# Edits to a nanobody against a YpoC-like domain-containing protein

The starting design is a 119-residue nanobody that sits against helices of a YpoC-like domain-containing protein from Bacillaceae, using all three CDR loops and part of its framework. All structures here are computed predictions, and all effects are calculated at their interfaces rather than measured.

Target sequence: MNDQSMTASDLLEEWNGMKAQLEDVFRKREQKNAKLLMEKGIALFNQFLNIANDLDVSIGKVISYDELDVKPVNLKERLEFIISRPHLYHSYRQLSELMIELQKLYVKNELIKKSSSRKS

Starting nanobody: ELQLVESGGGLVQAGGSLTVSCAASGDISDVFLMGWSRQAPGKERELVAEIDDDGNTDYADTVKGRFTISRDNAKNTLYLQMNSLKPEDTAMYYCAAADTRGGRLSIHWGQGTQVTVSG

Here is the predicted structure of the unmutated complex.
């Protein structure tokens, strides 16, 4: 049950915790556990895409990557590779790069968004 | 708590140059994005320049080719070199920094330095 709106900060905190687990399971060559954690990481990334694009993060929405305004370059191709090979350490590294890139894009948009000035 | 203090603002004639600086209270090596925003009286704040931890930069169209952002992690300082200044550049200039210290995304803002372009 996803009864609370997840913020970008909450999501990145969860991802940062998962990175330590992912490094450990890849080091120990626990492929089944690596795949499971990667699938969770991919779900977190898709939630972050929705947050960064001001979309509803509710379950059941299909993301059309080509129509997103805020996204890493070549997102569709990069993410399709990761989804098809979640057990590879290379896929984890690529997912980590996508997370970093999206984080930077998200913050850039937050800095651009106009908010009323309380004082000059 | 990362604190940002801007300096170097002042009065300059149109066509002139000015560099503003932003000194951070701590290590900025883990700050993944820094930028300069400005706000003129009666106008909304706008982002004019940004630089990430890899050195990639981006600029607003209104300042592209005239402003240069740079970052010196050893001195924990962000710079904005402003050339060919116009009266329209008159604004309070704010430094911003984003990090994930402690595992949470935080955006820090300075209190601003005034740049006034006469002419």
């Amino acid at each position: 049950m996803n009864d609370q709106s997840m913020t970008a900060s909450d999501l990145l905190e969860e991802w940062n915790g998962m990175k330590a687990q992912l490094e450990d399971v890849f080091r120990k060559r626990e492929q089944k556990n690596a795949k499971l954690l990667m699938e969770k990481g991919i779900a977190l990334f898709n939630q972050f895409l929705n947050i960064a694009n001001d979309l509803d993060v509710s379950i059941g929405k299909v993301i059309s990557y080509d129509e997103l305004d805020v996204k890493p370059v070549n997102l569709k191709e990069r993410l399709e590779f990761i989804i098809s090979r979640p057990h590879l350490y290379h896929s984890y590294r690529q997912l980590s790069e996508l997370m970093i890139e999206l984080q930077k894009l998200y913050v850039k948009n937050e800095l651009i968004k106009k908010s009323s000035s309380r004082k000059s | 708590e990362l604190q940002l203090v801007e300096s170097g603002g002042g009065l300059v004639q149109a066509g002139g140059s000015l560099t503003v600086s932003c000194a951070a209270s701590g290590d900025i090596s883990d700050v993944f994005l820094m930028g300069w925003s400005r706000q003129a009286p009666g106008k909304e704040r706008e982002l004019v320049a940004e630089i990430d931890d890899d050195g990639n930069t981006d600029y607003a169209d209104t300042v592209k080719g005239r402003f240069t952002i740079s970052r010196d992690n050893a001195k924990n300082t962000l710079y904005l070199q402003m050339n060919s200044l116009k009266p329209e550049d008159t604004a309070m200039y704010y430094c911003a920094a984003a990090d994930t210290r402690g595992g949470r995304l935080s955006i820090h803002w300075g209190q601003g330095t005034q740049v006034t372009v006469s002419g």

Numbering is sequential along each chain, with no antibody scheme. The binder's Phe32 and Leu33 (CDR1) and Ala98 and Leu105 (CDR3) surround target Val107, while its Leu47, Ala96 and Trp109 meet target Leu111. Acidic CDR2 residues pair with target Lys104 and Lys108, and CDR3 also reaches target Ser9 and Glu13.

Trial 1. Methionine goes in place of Leu33, which rests on target Val107. Predicted affinity rises, and the variant becomes the baseline. Met33 keeps that contact and adds target Lys104, Lys108 and Leu111, probably because its longer, flexible chain can spread along the helix.

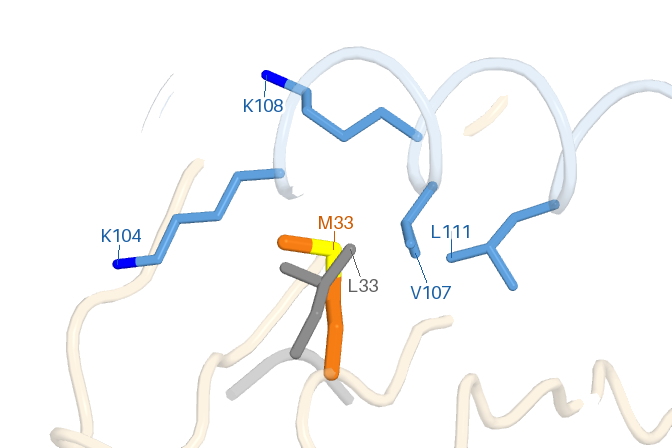
Methionine (orange) in place of Leu33 (gray), with target Lys104, Val107, Lys108 and Leu111 (blue). Throughout, dashed lines are the polar contacts of just the one model drawn; the text goes by what most predictions agree on, which may be fewer bonds.

Trial 2. The edit is lysine in place of Arg104 in CDR3, which forms salt bridges with target Asp10 and Glu13. The predicted effect is neutral, and the baseline stands. The lysine only grazes target Ser9 and Glu13, suggesting that those bridges contribute little overall.

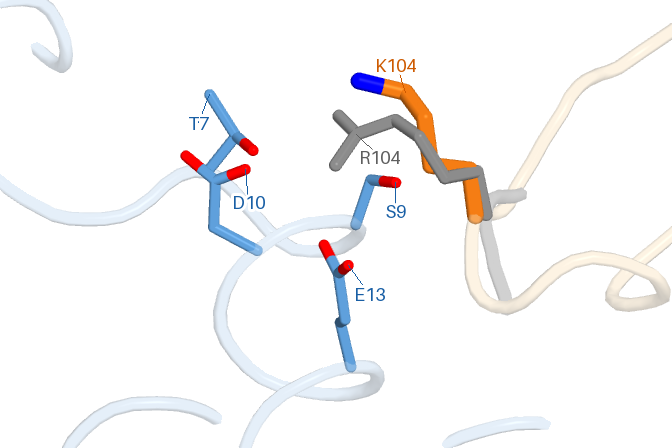
Lysine in place of Arg104, with target Ser9, Asp10 and Glu13.

Trial 3. Tryptophan goes in place of Met33, which touches target Lys104, Val107, Lys108 and Leu111, and glutamate in place of Asp58, which pairs with target Lys108. Predicted affinity falls sharply, and neither edit is kept. No reliable bound arrangement emerges. The bulky ring may crowd the helix, but this trial cannot separate the edits.

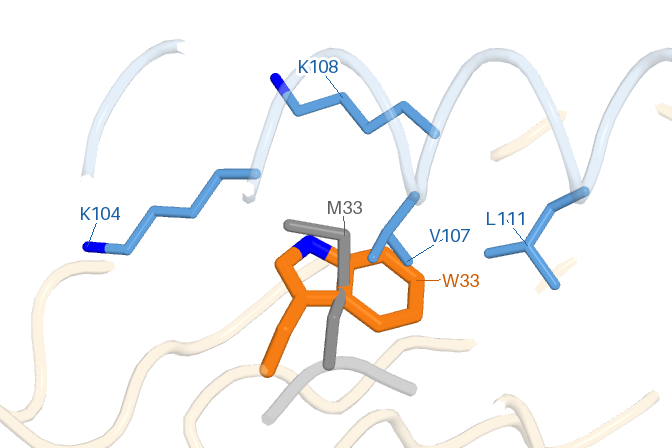
Tryptophan in place of Met33, with target Lys104, Val107, Lys108 and Leu111.

Trial 4. Aspartate goes in place of Phe32, which lies against target Gln103, Lys104 and Val107, and isoleucine in place of Ala96, which touches target Leu111. The predicted effect is negative, so both are dropped. Asp32 hydrogen-bonds to target Gln103 and still touches Val107, while Ile96 stays on target Leu111. The binder shifts, and its Met33 leaves target Lys104 and Val107. Either the lost ring or the added bulk could be responsible.

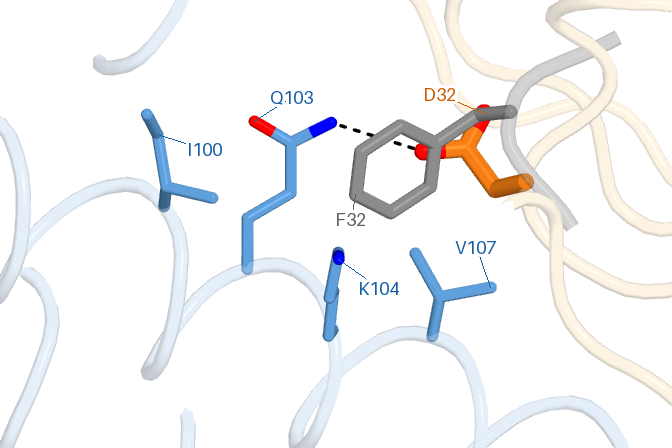
Aspartate in place of Phe32, with target Gln103, Lys104 and Val107.

Trial 5. Threonine goes in place of Asp58, a partner of target Lys108, and aspartate in place of Leu105, which contacts target Ser9, Tyr106 and Val107. The predicted effect is strongly negative, and the baseline holds. The variant cannot be placed with confidence. Removing a salt bridge and putting charge on a nonpolar patch are both plausible costs.

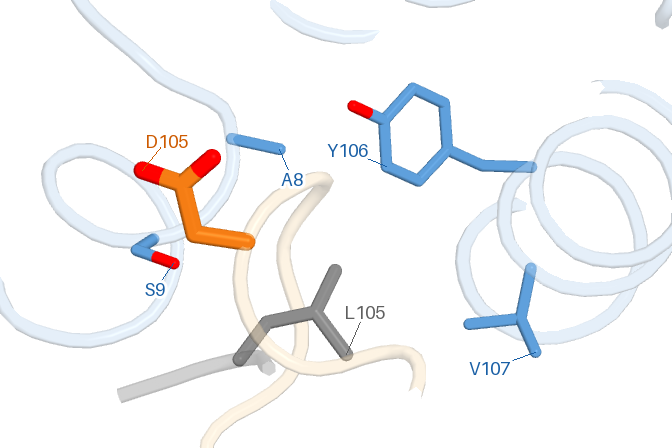
Aspartate in place of Leu105, overlaid on the earlier design's pose, with target Ser9, Tyr106 and Val107.

Trial 6. Isoleucine goes in place of Leu105, which touches target Ser9, Tyr106 and Val107 and makes a backbone hydrogen bond to that serine. Predicted affinity is essentially unchanged, and leucine stays. Ile105 keeps the bond and meets target Leu12 and Tyr106, while binder Arg104 settles against target Ser9 and Glu13. A similar hydrophobic side chain apparently serves as well.

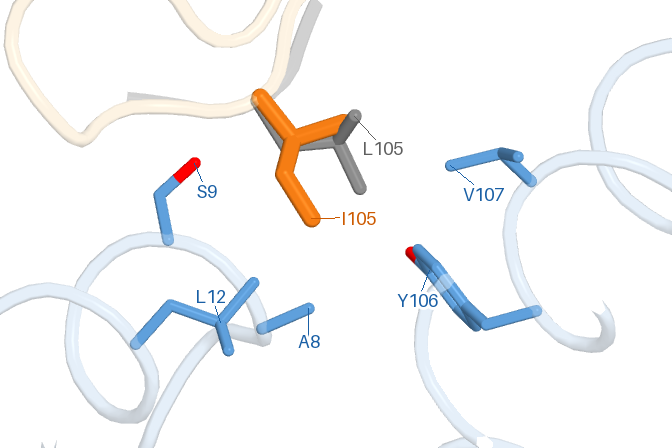
Isoleucine in place of Leu105, with target Ser9, Leu12, Tyr106 and Val107.

Trial 7. Glutamate goes in place of Asp52, which forms a salt bridge with target Lys104, and serine in place of Ala98, which touches target Val107. Predicted affinity falls, and neither is retained. Both contacts persist; binder Leu105 gains target Leu12, and binder Leu47 loses target Lys108. These small changes do not explain the decline.

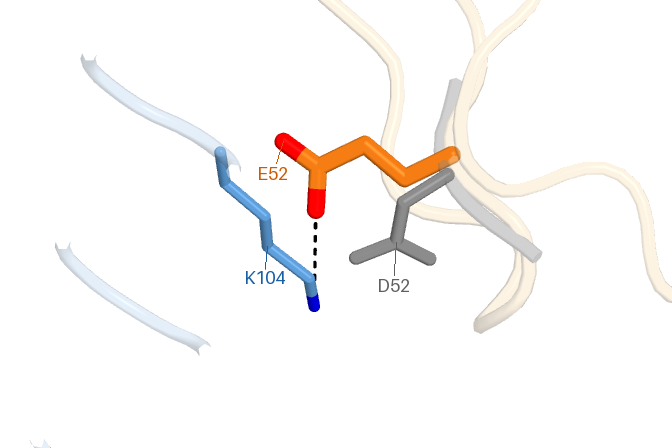
Glutamate in place of Asp52, with target Lys104.

Trial 8. This trial puts arginine in place of Phe32, the ring over target Gln103, Lys104 and Val107. The predicted effect is negative, and phenylalanine stays. Arg32 hydrogen-bonds to target Gln103 but gives up Val107. Elsewhere, binder Asp53 and Asp54 pair with target Lys104, and binder Ser37 bonds to target Ser115. The new polar contacts seem unable to replace the ring's packing.

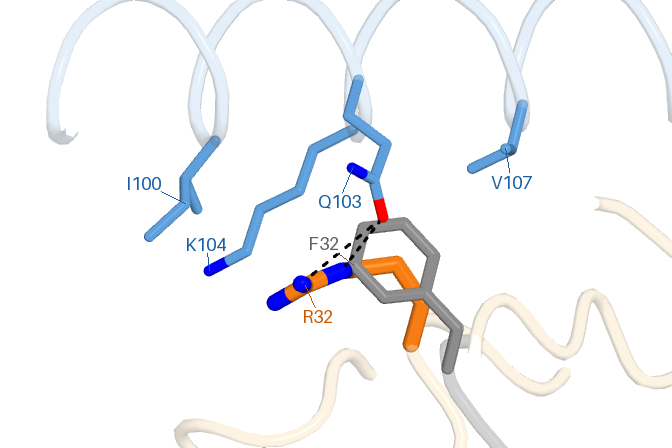
Arginine in place of Phe32, with target Gln103, Lys104 and Val107.

Trial 9. The sole edit is tryptophan in place of Met33, which spans target Lys104, Val107, Lys108 and Leu111. Predicted affinity falls steeply, so methionine remains. Trp33 reaches all but Lys108, binder Asp58 loses its bridge to that lysine, and binder Leu47 leaves target Ile112. The ring is probably too large here, which could suffice to explain trial 3.

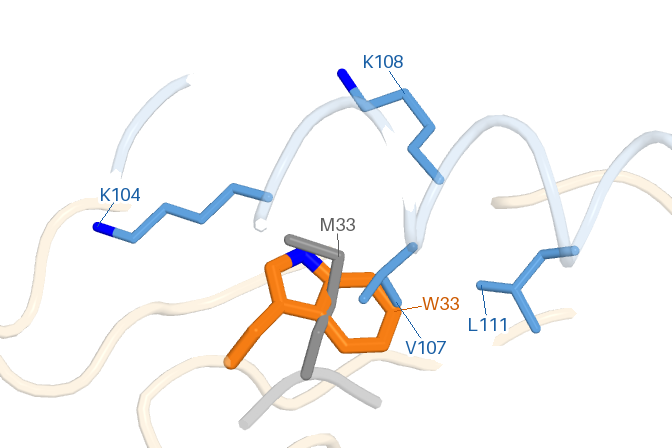
Tryptophan in place of Met33, with target Lys104, Val107, Lys108 and Leu111.

Trial 10. Glutamine goes in place of Met33, which spans that same stretch, and aspartate in place of Glu50, which lies against target Lys108 and pairs with its charge. The predicted effect is negative, and both are discarded. Gln33 touches only target Val107, and Asp50 keeps the salt bridge without the packing. Reduced coverage of the helix by either residue may be the cause.

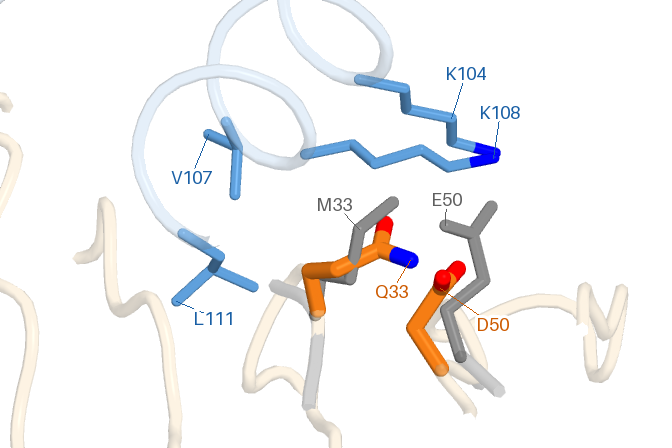
Glutamine in place of Met33 and aspartate in place of Glu50, with target Val107 and Lys108.

Trial 11. Glycine goes in place of Arg104, the partner of target Asp10 and Glu13. The predicted effect is positive, and the edit joins the baseline. Gly104 only brushes the target, but the backbone of binder Gly103 now hydrogen-bonds to target Glu13 and Asn16, and binder Leu105 reaches target Leu12. Glycine's flexibility probably lets the loop sit closer.

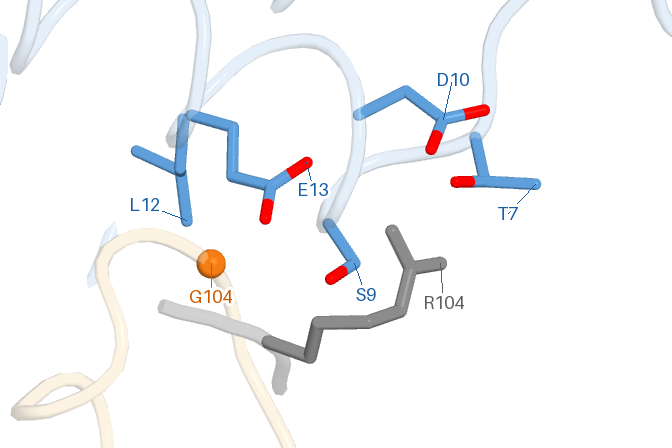
Glycine in place of Arg104, with target Ser9, Asp10, Leu12 and Glu13.

Trial 12. Threonine goes in place of Ile28 in CDR1 and proline in place of Arg101 in CDR3; neither old residue touches the target consistently. Predicted affinity rises, and both edits enter the baseline. The new residues also lack steady contacts, but binder Asp53 and Asp54 pair with target Lys104 and binder Glu44 meets target Ser116, while binder Leu47 leaves target Lys108. An indirect effect on loop shape is plausible, though neither edit can be credited alone.

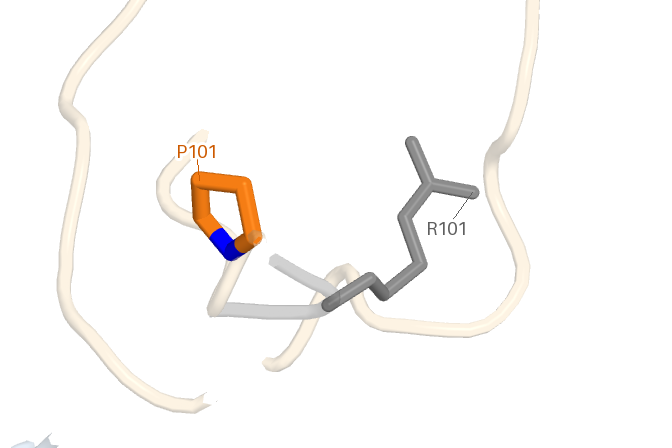
Proline in place of Arg101, with no target residue near enough to draw.

Trial 13. The edit is methionine in place of Phe32, which covers target Gln103, Lys104 and Val107. Predicted affinity falls, and the baseline stands. Met32 touches the same residues, yet binder Gly103 loses both hydrogen bonds and binder Glu44 leaves target Ser116. A flexible chain may seat the binder less well than a rigid ring.

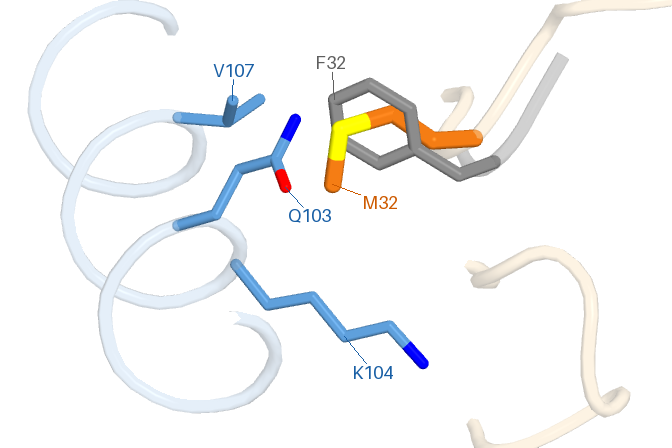
Methionine in place of Phe32, with target Gln103, Lys104 and Val107.

Trial 14. Asparagine goes in place of Leu105, which sits among target Ser9, Leu12, Tyr106 and Val107. The predicted effect is large and negative, so leucine stays. Asn105 keeps the backbone bond to target Ser9 and adds a hydrogen bond to target Gln103, but loses all the packing. This patch appears to need a hydrophobic occupant.

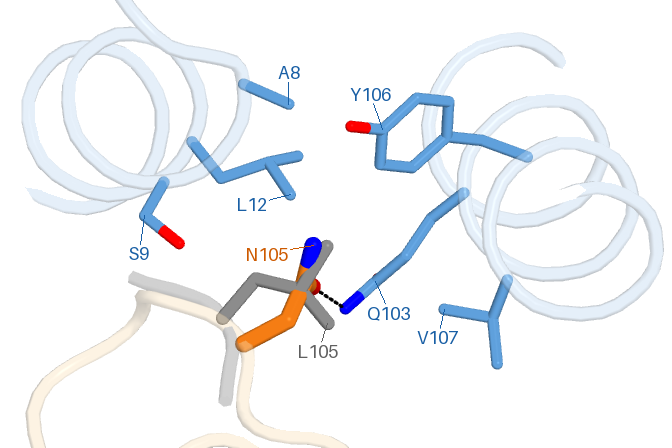
Asparagine in place of Leu105, with target Ser9, Leu12, Gln103, Tyr106 and Val107.

Trial 15. Tyrosine goes in place of Phe32, against target Gln103, Lys104 and Val107. Predicted affinity falls, and the edit is dropped. Tyr32 preserves the packing and adds a hydrogen bond to target Gln103, so the contacts offer no explanation. Stripping water from the hydroxyl may cost more than the bond returns.

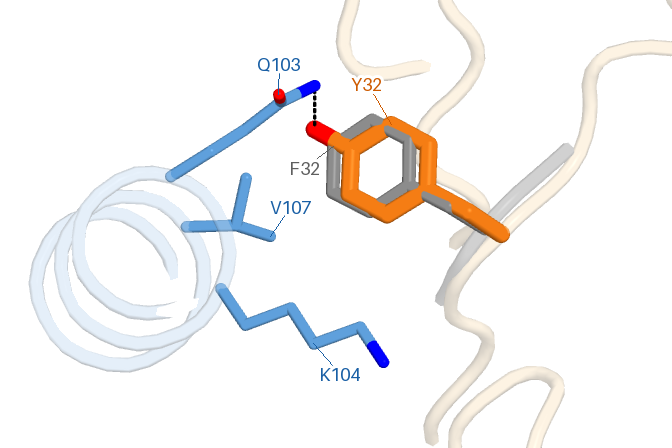
Tyrosine in place of Phe32, with target Gln103, Lys104 and Val107.

Trial 16. Tyrosine goes in place of Asp52, paired with target Lys104, and threonine in place of Leu105, among target Ser9, Leu12, Tyr106 and Val107. The predicted effect is strongly negative, and neither is kept. The binder shifts, Tyr52 touches the lysine without a salt bridge, and binder Asp53 loses its bridge too. Thr105 only skims target Tyr106 and Val107. Lost charge pairing and lost hydrophobic contact may both contribute.

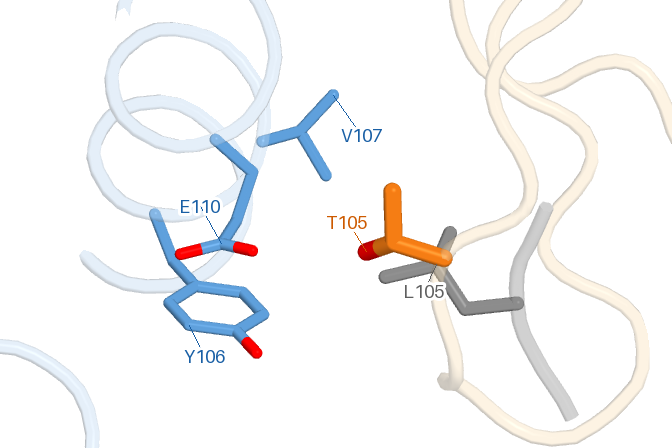
Threonine in place of Leu105, with the old binder overlaid on the new pose, beside target Tyr106, Val107 and Glu110.

Trial 17. Alanine goes in place of Phe32, which covers target Gln103, Lys104 and Val107, and proline in place of Asp53, which pairs with target Lys104. Predicted affinity falls far below the baseline, which is retained. No dependable pose is found. Losing the ring, losing the charge or constraining CDR2 could each matter.

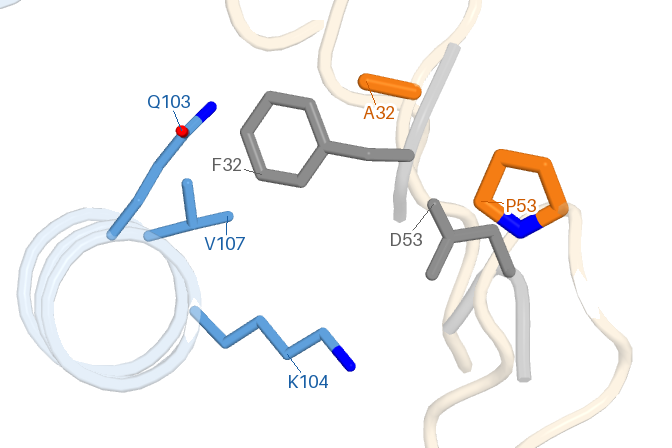
Alanine in place of Phe32 and proline in place of Asp53, with target Gln103, Lys104 and Val107.

The best design overall comes from trial 12. It carries threonine in place of Ile28, methionine in place of Leu33, proline in place of Arg101 and glycine in place of Arg104. Its predicted affinity is far above the starting design's, and its interface is modelled with moderate confidence.

Final nanobody: ELQLVESGGGLVQAGGSLTVSCAASGDTSDVFMMGWSRQAPGKERELVAEIDDDGNTDYADTVKGRFTISRDNAKNTLYLQMNSLKPEDTAMYYCAAADTPGGGLSIHWGQGTQVTVSG

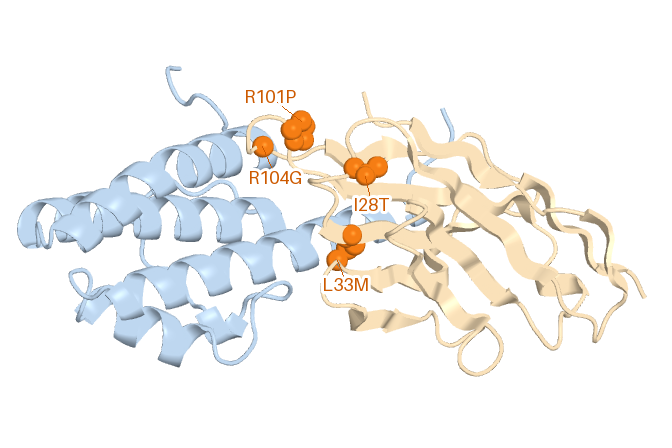
The final complex, with the target pale blue, the binder pale orange and side chains that differ from the start as orange spheres.

Against this target, the predictions favor well-fitted nonpolar side chains around target Val107. At binder position 32, phenylalanine outperforms arginine, methionine and tyrosine. At 33, flexible methionine is preferred to leucine and much preferred to tryptophan. At 105, leucine or isoleucine suits the patch at target Leu12 and Tyr106. Around this core, the favored design keeps framework Leu47 and Trp109 on target Leu111 and an acidic CDR2 facing target Lys104 and Lys108, although no acid is tested alone. In CDR3, the predictions favor glycine at 104, with neighboring backbone hydrogen bonds, over arginine's salt bridges; the binder's Thr28 and Pro101 are supported only as a pair. They argue against excess bulk at 33, polar side chains at 105 and trading nonpolar packing for an extra hydrogen bond.